A minibinder against an Aureispira DinB family protein

The target is a DinB family protein from Aureispira, or possibly one domain of it. The site is a mostly helical surface, formed by a stretch near the start of the chain and another near its end.

Target sequence: MKEAITLLRNIRANYVRELNQLTLDELNYIPPTHNNNIIWNIGHSLVVQQLLCYKFSNLDTYLTDPILAKYARGTAPTANVPKIEVDLIRKMLIKSVDLLEKDMAAQRFQVYKEYTVGFGAHLTSITEAITFNNVHESLHYGYLMALKKLL

Starting binder, 73 residues: SEFDKLSLLEKAVVAFLYGYLEASPDPNPKAFEKFLRVLQSGDDEALVKLLMENFGFSKEEAEELVKFLKENS

Predicted starting complex, target first:
């Protein structure tokens, strides 16, 4: 399990690097051929990790309901994301991994609501959720790298 | 499936390339299958070359992705 958290931390460091390198306008840019942007892919990755690890473990997430809804599966950007929200996401990208590691050490994940995700995978435990989340966040990082080439 | 046999890091790289192709204006699915074979071979130089030639990465981008694989294996 340490390997999965280390990989997640490395993916999140890459996300933070993108937030630091790109301007607010670049993060919000939606190419004509697409329906989302770089900031949505990053926010979506953060939100889904919270749902997979905490909501499906019958725990409160560390994100507010408006943020969870804004970046949920099936959503798209409806307005430019302001700098204050990008700053919140930047902070939470790192803090959420620290909290996951702390909460695992504290044995907070006692139950898991069985859930079927993409690729037909069935998640029955926090360890399966973390493993799938690494795959999911890697996919969105690839997606945003292609968006970045369209800037 | 062959995806299920991959290590966690290999799954992450495969997923990254899948997302990259999905967002790309001119996707090439044959390049993805070739990537899986080269990835499993362990030939880093072939992997860099394939990323450049078939996925449109710069040499620097391809080397960074391969370096990421090595540092997390």
């Amino acid at each position: 399990m340490k390997e999965a958290i280390t990989l997640l931390r490395n993916i999140r460091a890459n996300y933070v690097r993108e937030l630091n390198q790109l301007t607010l306008d670049e993060l919000n840019y939606i190419p004509p051929t697409h329906n989302n942007n770089i900031i949505w892919n990053i926010g979506h990755s953060l939100v889904v990790q919270q749902l997979l690890c905490y909501k499906f473990s019958n725990l409160d997430t560390y994100l507010t309901d408006p943020i969870l809804a804004k970046y949920a599966r099936g959503t798209a950007p409806t307005a430019n994301v302001p700098k204050i929200e990008v700053d919140l996401i930047r902070k939470m990208l790192i803090k959420s991994v620290d909290l996951l590691e702390k909460d695992m050490a504290a044995q907070r994940f006692q139950v898991y609501k069985e859930y079927t995700v993409g690729f037909g995978a069935h998640l029955t435990s926090i360890t399966e959720a973390i493993t799938f989340n690494n795959v999911h966040e890697s996919l969105h990082y690839g997606y945003l790298m292609a968006l970045k080439k369209l800037l | 499936s062959e995806f299920d046999k991959l290590s966690l890091l290999e799954k992450a790289v495969v997923a990254f390339l899948y997302g990259y192709l999905e967002a790309s204006p001119d996707p090439n699915p044959k390049a993805f299958e070739k990537f899986l074979r080269v990835l499993q071979s362990g030939d880093d130089e072939a992997l860099v070359k394939l990323l450049m030639e078939n996925f449109g990465f710069s040499k620097e981008e391809a080397e960074e992705l391969v370096k990421f694989l090595k540092e997390n294996s």

All structures and binding effects here are computed rather than measured, and may be mistaken.

The binder's first helix lies along target Val135, Leu139, Gly142 and their neighbours, while its fourth helix reaches target Leu7, Asn10 and Lys149. Each trial modifies the current lead, and its replacements are kept only if predicted binding improves.

Following L8D and L9I, the binder is predicted to hold the target more tightly than the starting design. In the first helix, binder Leu8 rested against target Ala4 and Leu7, whereas Asp8 only grazes Leu7 and Thr131. Position 9 brushes target Leu7 with either side chain. Position 8 may be exposed enough to prefer a polar residue, but the contacts don't explain the gain or say which replacement supplies it. Both are kept.

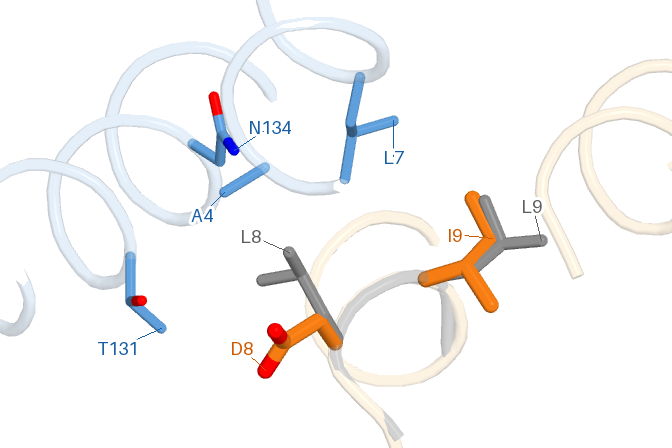
L8D and L9I near target Ala4, Leu7, Thr131 and Asn134, with old side chains gray, new ones orange and target residues blue. Here and below, any dashes link polar atoms that lie close in one sampled model; the description keeps to bonds found in a majority of the models.

With G19S in place, predicted binding is about the same. Binder Gly19 lightly touches target Leu139, Gly142 and Tyr143. Serine presses against Leu139 and Gly142 and hydrogen-bonds to the backbone of Leu139 and Tyr143. However, binder Phe3 and Ala15 lose their packing with target Val135, as does binder Tyr18 with Leu139, so gains and losses may cancel. Glycine stays.

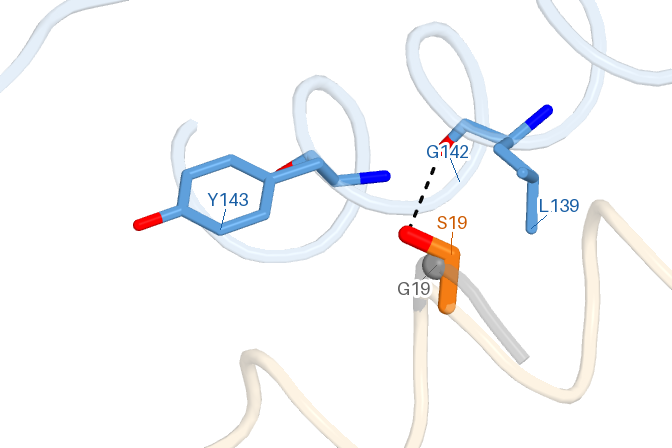
G19S beside target Leu139, Gly142 and Tyr143.

In silico, V48K should raise affinity. Neither residue makes a lasting target contact from this position in the third helix, so any benefit is presumably indirect, perhaps because lysine suits the binder's surface. Elsewhere, binder Asn72 adds packing against target Asn10. This variant becomes the current lead.

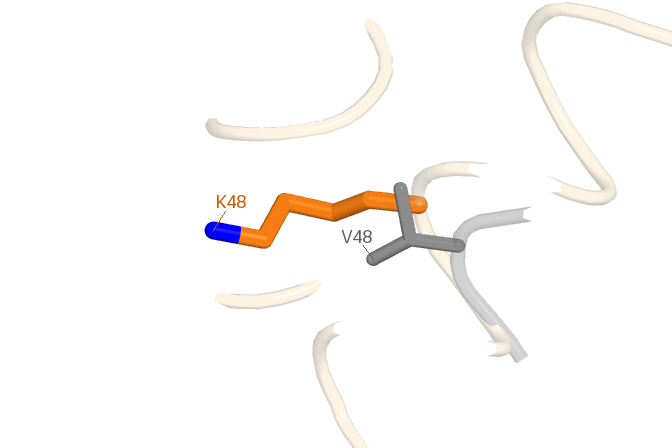
V48K, with no target residue close enough to draw.

Given F3W and D8E, the variant is expected to roughly equal the current lead. Tryptophan at binder loop position 3 covers target Val135 as phenylalanine did, and Glu8 skims target Leu7 and Thr131 like Asp8. Binder Phe68 picks up target Asn14, but the enlarged side chains themselves find no new partners. Neither is kept.

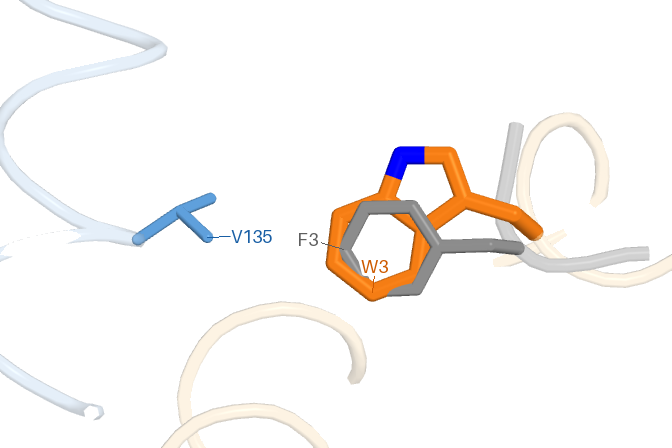
F3W beside target Val135.

The binder with I9V and P29E is predicted to bind about as avidly as the current lead. The shorter Val9 still just reaches target Leu7, and position 29, in the second helix, has no steady target partner before or after. Both replacements are dropped.

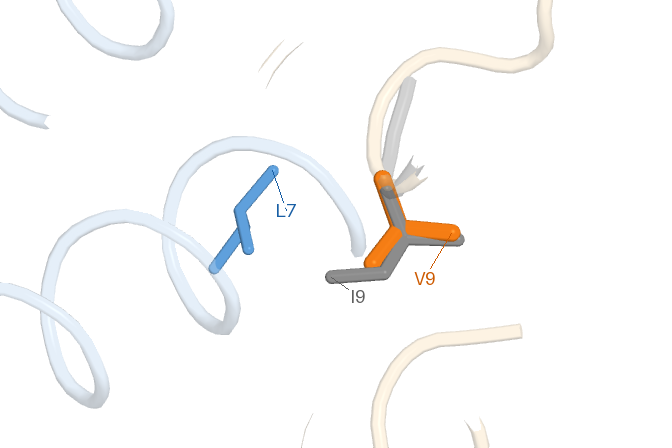
I9V beside target Leu7.

Variant A12V is predicted to preserve affinity. In the first helix, Ala12 only grazes target Leu7 and Ser138, while valine fits against both and against Asn134. There appears to be room for a small branched side chain, but filling it brings no clear gain here, and the current lead stands.

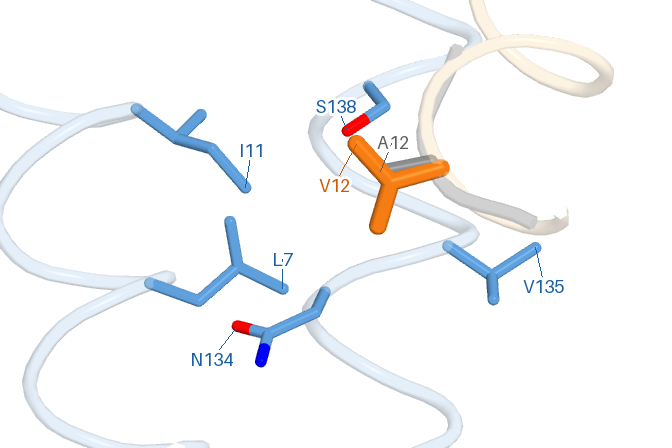
A12V among target Leu7, Ile11, Asn134, Val135 and Ser138.

Following A12E, G19A and E22M, predicted binding is far weaker. Before, binder Ala12 lay near target Leu7 and Ser138, binder Gly19 near target Leu139, Gly142 and Tyr143, and binder Glu22 against that same tyrosine. The variant cannot be placed reliably, so its contacts are unknown. Burying a charge at position 12 is a plausible cause, as is crowding at 19, but the trial doesn't separate the replacements. None is kept.

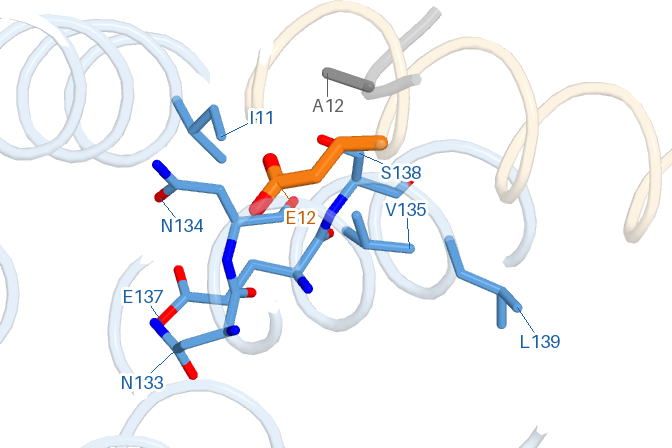
A12E, with the variant laid onto the earlier design's pose, near target Ile11, Asn134, Glu137 and Ser138.

With F3L, A15K and P25E in place, the modelled binder binds far worse and has no trustworthy position on the target. All three original residues had hydrophobic target partners: Val135 for binder Phe3, Val135 and Leu139 for binder Ala15, and Leu150 for the binder's loop residue Pro25. I suspect the long, charged lysine fits poorly where alanine sat, although the other replacements could contribute. The set is discarded.

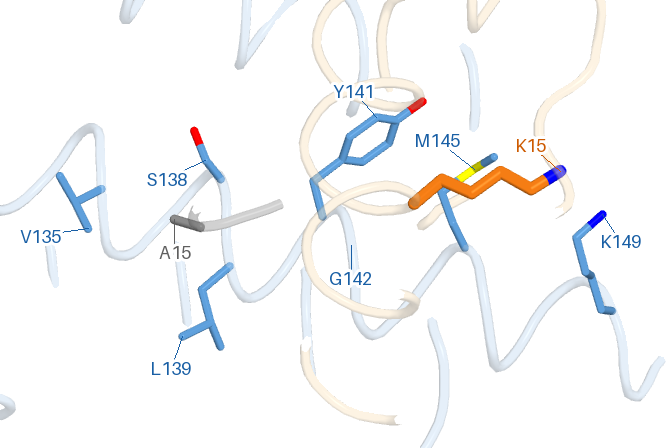
A15K, with the variant laid onto the earlier design's pose, near target Val135, Ser138, Leu139 and Gly142.

In silico, A12V, L21M and E22M together should raise affinity. Binder Val12 turns alanine's glancing contacts into packing against target Leu7, Ile11, Asn134 and Ser138. Binder Met22 keeps glutamate's contact with target Tyr143 and adds Leu139, while position 21 has no steady target contact either way. Since A12V alone was neutral, the gain seems to need at least one methionine, possibly together with the valine. Met22 is the natural candidate, putting a flexible nonpolar chain on a hydrophobic patch. All three enter the current lead.

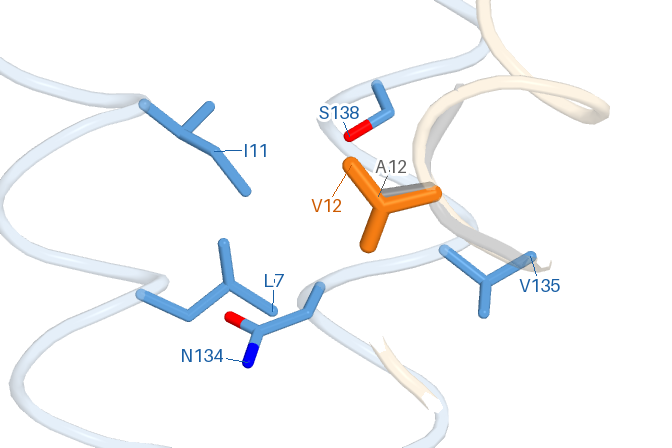
A12V surrounded by target Leu7, Ile11, Asn134, Val135 and Ser138.

Given E33K, binding is expected to stay about level. This charge reversal in the second helix engages no target residue. Binder Tyr20 gains a backbone-to-backbone hydrogen bond with target Gly142, while binder Val12 loses target Ile11. Glutamate stays.

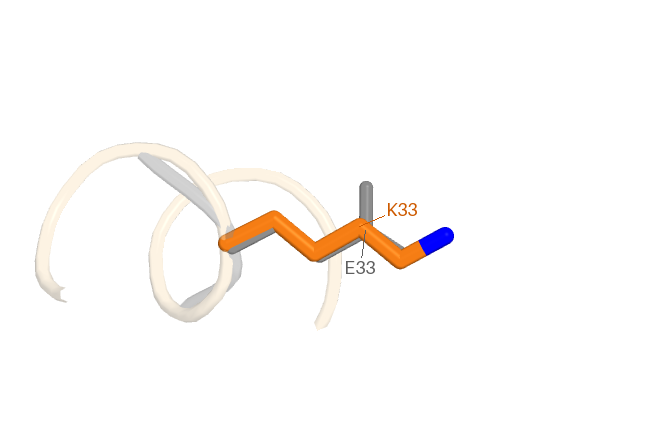
E33K, with no target residue within drawing range.

The binder with M52I is expected to bind about as avidly as the current lead. Neither methionine nor isoleucine steadily touches the target from this third-helix position, and the replacement is not kept.

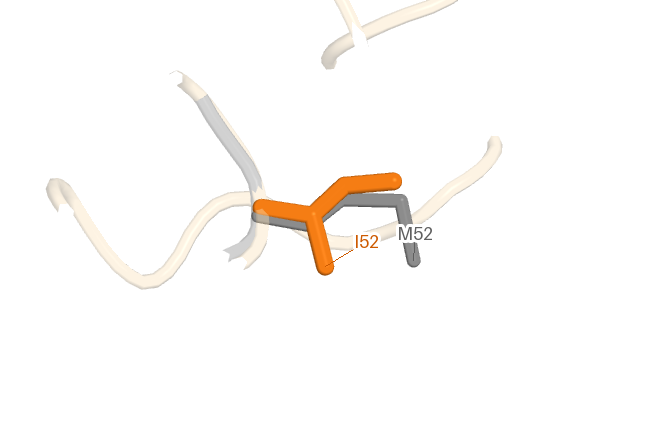
M52I, with no target residue near enough to show.

The variant with Y20T and E61Q is predicted to lower affinity sharply. Binder Tyr20 spanned target Gly142, Met145, Ala146 and Lys149, but the short threonine reaches only Gly142. Binder Glu61 lay against Met145 and formed a salt bridge with Lys149, and neutral glutamine does neither. The backbone hydrogen bond from binder Gly56 to target Lys149 also goes, along with the packing of binder Phe3 and Val12 against target Val135 and Ile11, respectively. Either replacement could be responsible, and both are dropped.

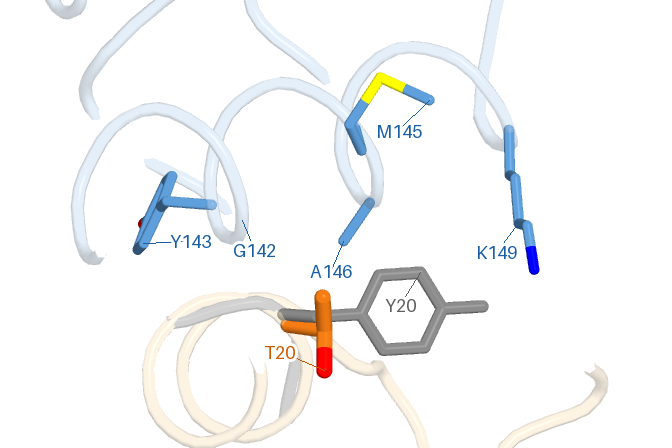
Y20T near target Gly142, Tyr143, Met145, Ala146 and Lys149.

Following Y20E, M22Q and N72D, the binder is predicted to bind far less tightly. Binder Glu20 retains target Gly142 and makes a salt bridge with Lys149, but gives up Met145 and Ala146. Binder Gln22 keeps target Tyr143 and loses Leu139. Binder Asp72 loses asparagine's packing with target Leu7 and Asn10 and its hydrogen bond to Asn10. Binder Val12, Gly56 and Glu61 also shed contacts. The new ion pair apparently cannot repay these combined losses, and the current lead stands.

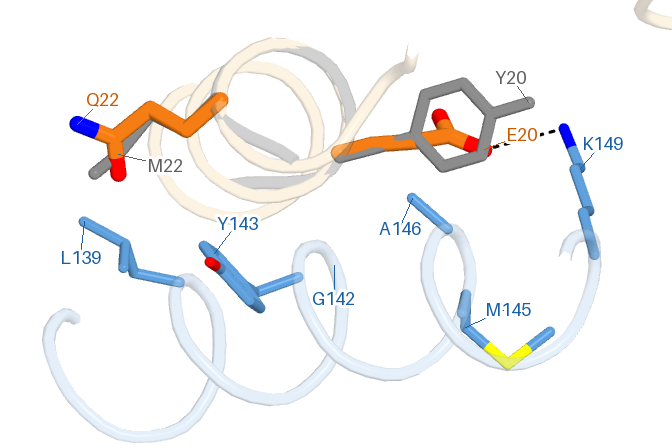
Y20E and M22Q near target Leu139, Gly142, Tyr143, Met145 and Lys149.

With V38I in place, computed binding hardly changes. The slightly larger side chain in the second helix finds no lasting target contact, just as valine found none. Valine stays.

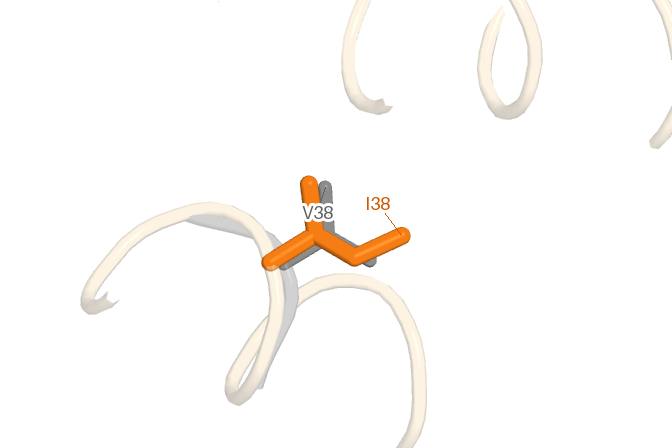
V38I, with no target residue close enough to draw.

In silico, I9V alone should leave affinity about the same, as it did alongside P29E. Binder position 9 still brushes target Leu7. Binder Val12 loses its packing with target Ile11 and Ser138 at no evident cost. Isoleucine is retained.

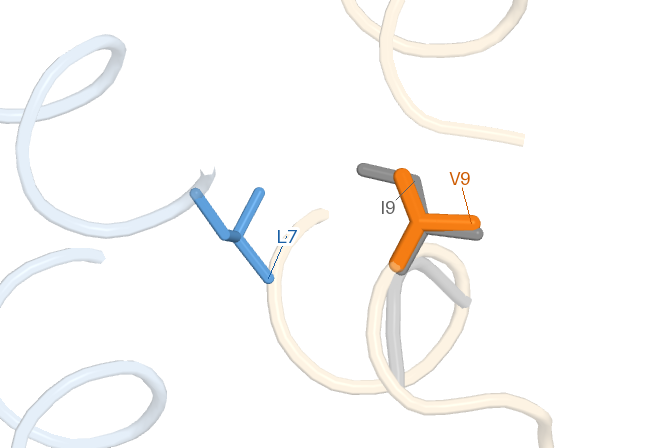
I9V next to target Leu7.

Given S41A, the variant is expected to roughly match the current lead. Removing this second-helix hydroxyl neither makes nor breaks a steady target contact, and serine stays.

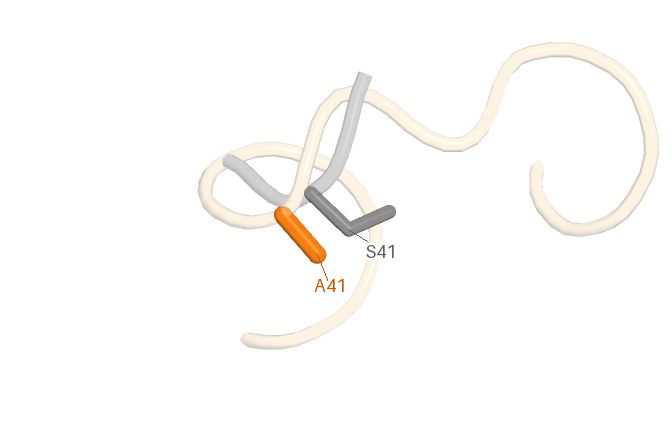
S41A, with no target residue within drawing range.

The binder with M22L, F68L and N72I is predicted to bind far less avidly. Binder Leu22 holds target Tyr143 but misses Leu139, suggesting that methionine's reach matters for that contact. In the fourth helix, Phe68 covered target Leu7, Asn10 and Ile11, while binder Asn72 met Leu7 and hydrogen-bonded to Asn10. Neither Leu68 nor Ile72 keeps a steady contact, and binder Phe3, Val12 and Phe16 lose some packing too. Hydrophobicity alone seems a poor substitute for shape and hydrogen bonding, though the loss cannot be assigned to one replacement. None is kept.

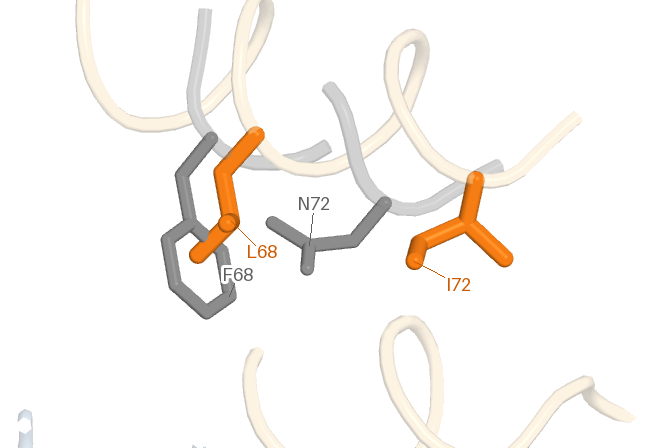
F68L and N72I, with the old binder laid onto the new pose and no target residue close enough to draw.

The best design carries L8D, L9I, A12V, L21M, E22M and V48K. It is predicted to bind far better than the start, with a confidently modelled interface.

Final binder: SEFDKLSDIEKVVVAFLYGYMMASPDPNPKAFEKFLRVLQSGDDEALKKLLMENFGFSKEEAEELVKFLKENS

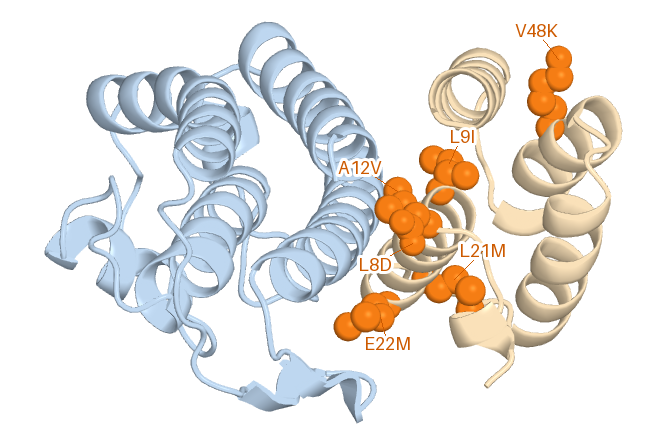
The final complex, with the target pale blue, the binder pale orange and side chains that differ from the start as orange spheres.

The predictions favor a largely nonpolar face on the binder's first helix. Small residues sit at 12, 15 and 19, aromatic Phe16 and Tyr20 cover the region around target Gly142 and Met145, and binder Tyr18 and Met22 meet target Leu139. Binder Phe3 covers target Val135, and the backbone of binder Ala23 hydrogen-bonds to target His34. In the fourth helix, the favored design pairs acidic Glu61 and Glu64 with target Lys149 and Arg17, respectively, and sets an aromatic ring at 68 and a neutral amide at 72 against target Leu7 and Asn10.

The predictions disfavor combinations that put charge at binder positions 12 or 15, remove the rings at 20 or 68, or give up the polar pairings at 61 or 72, although none of these changes was tested alone. Extra bulk at 3 and 8 brings no predicted benefit, nor do most replacements away from the interface, with lysine at 48 the one isolated exception.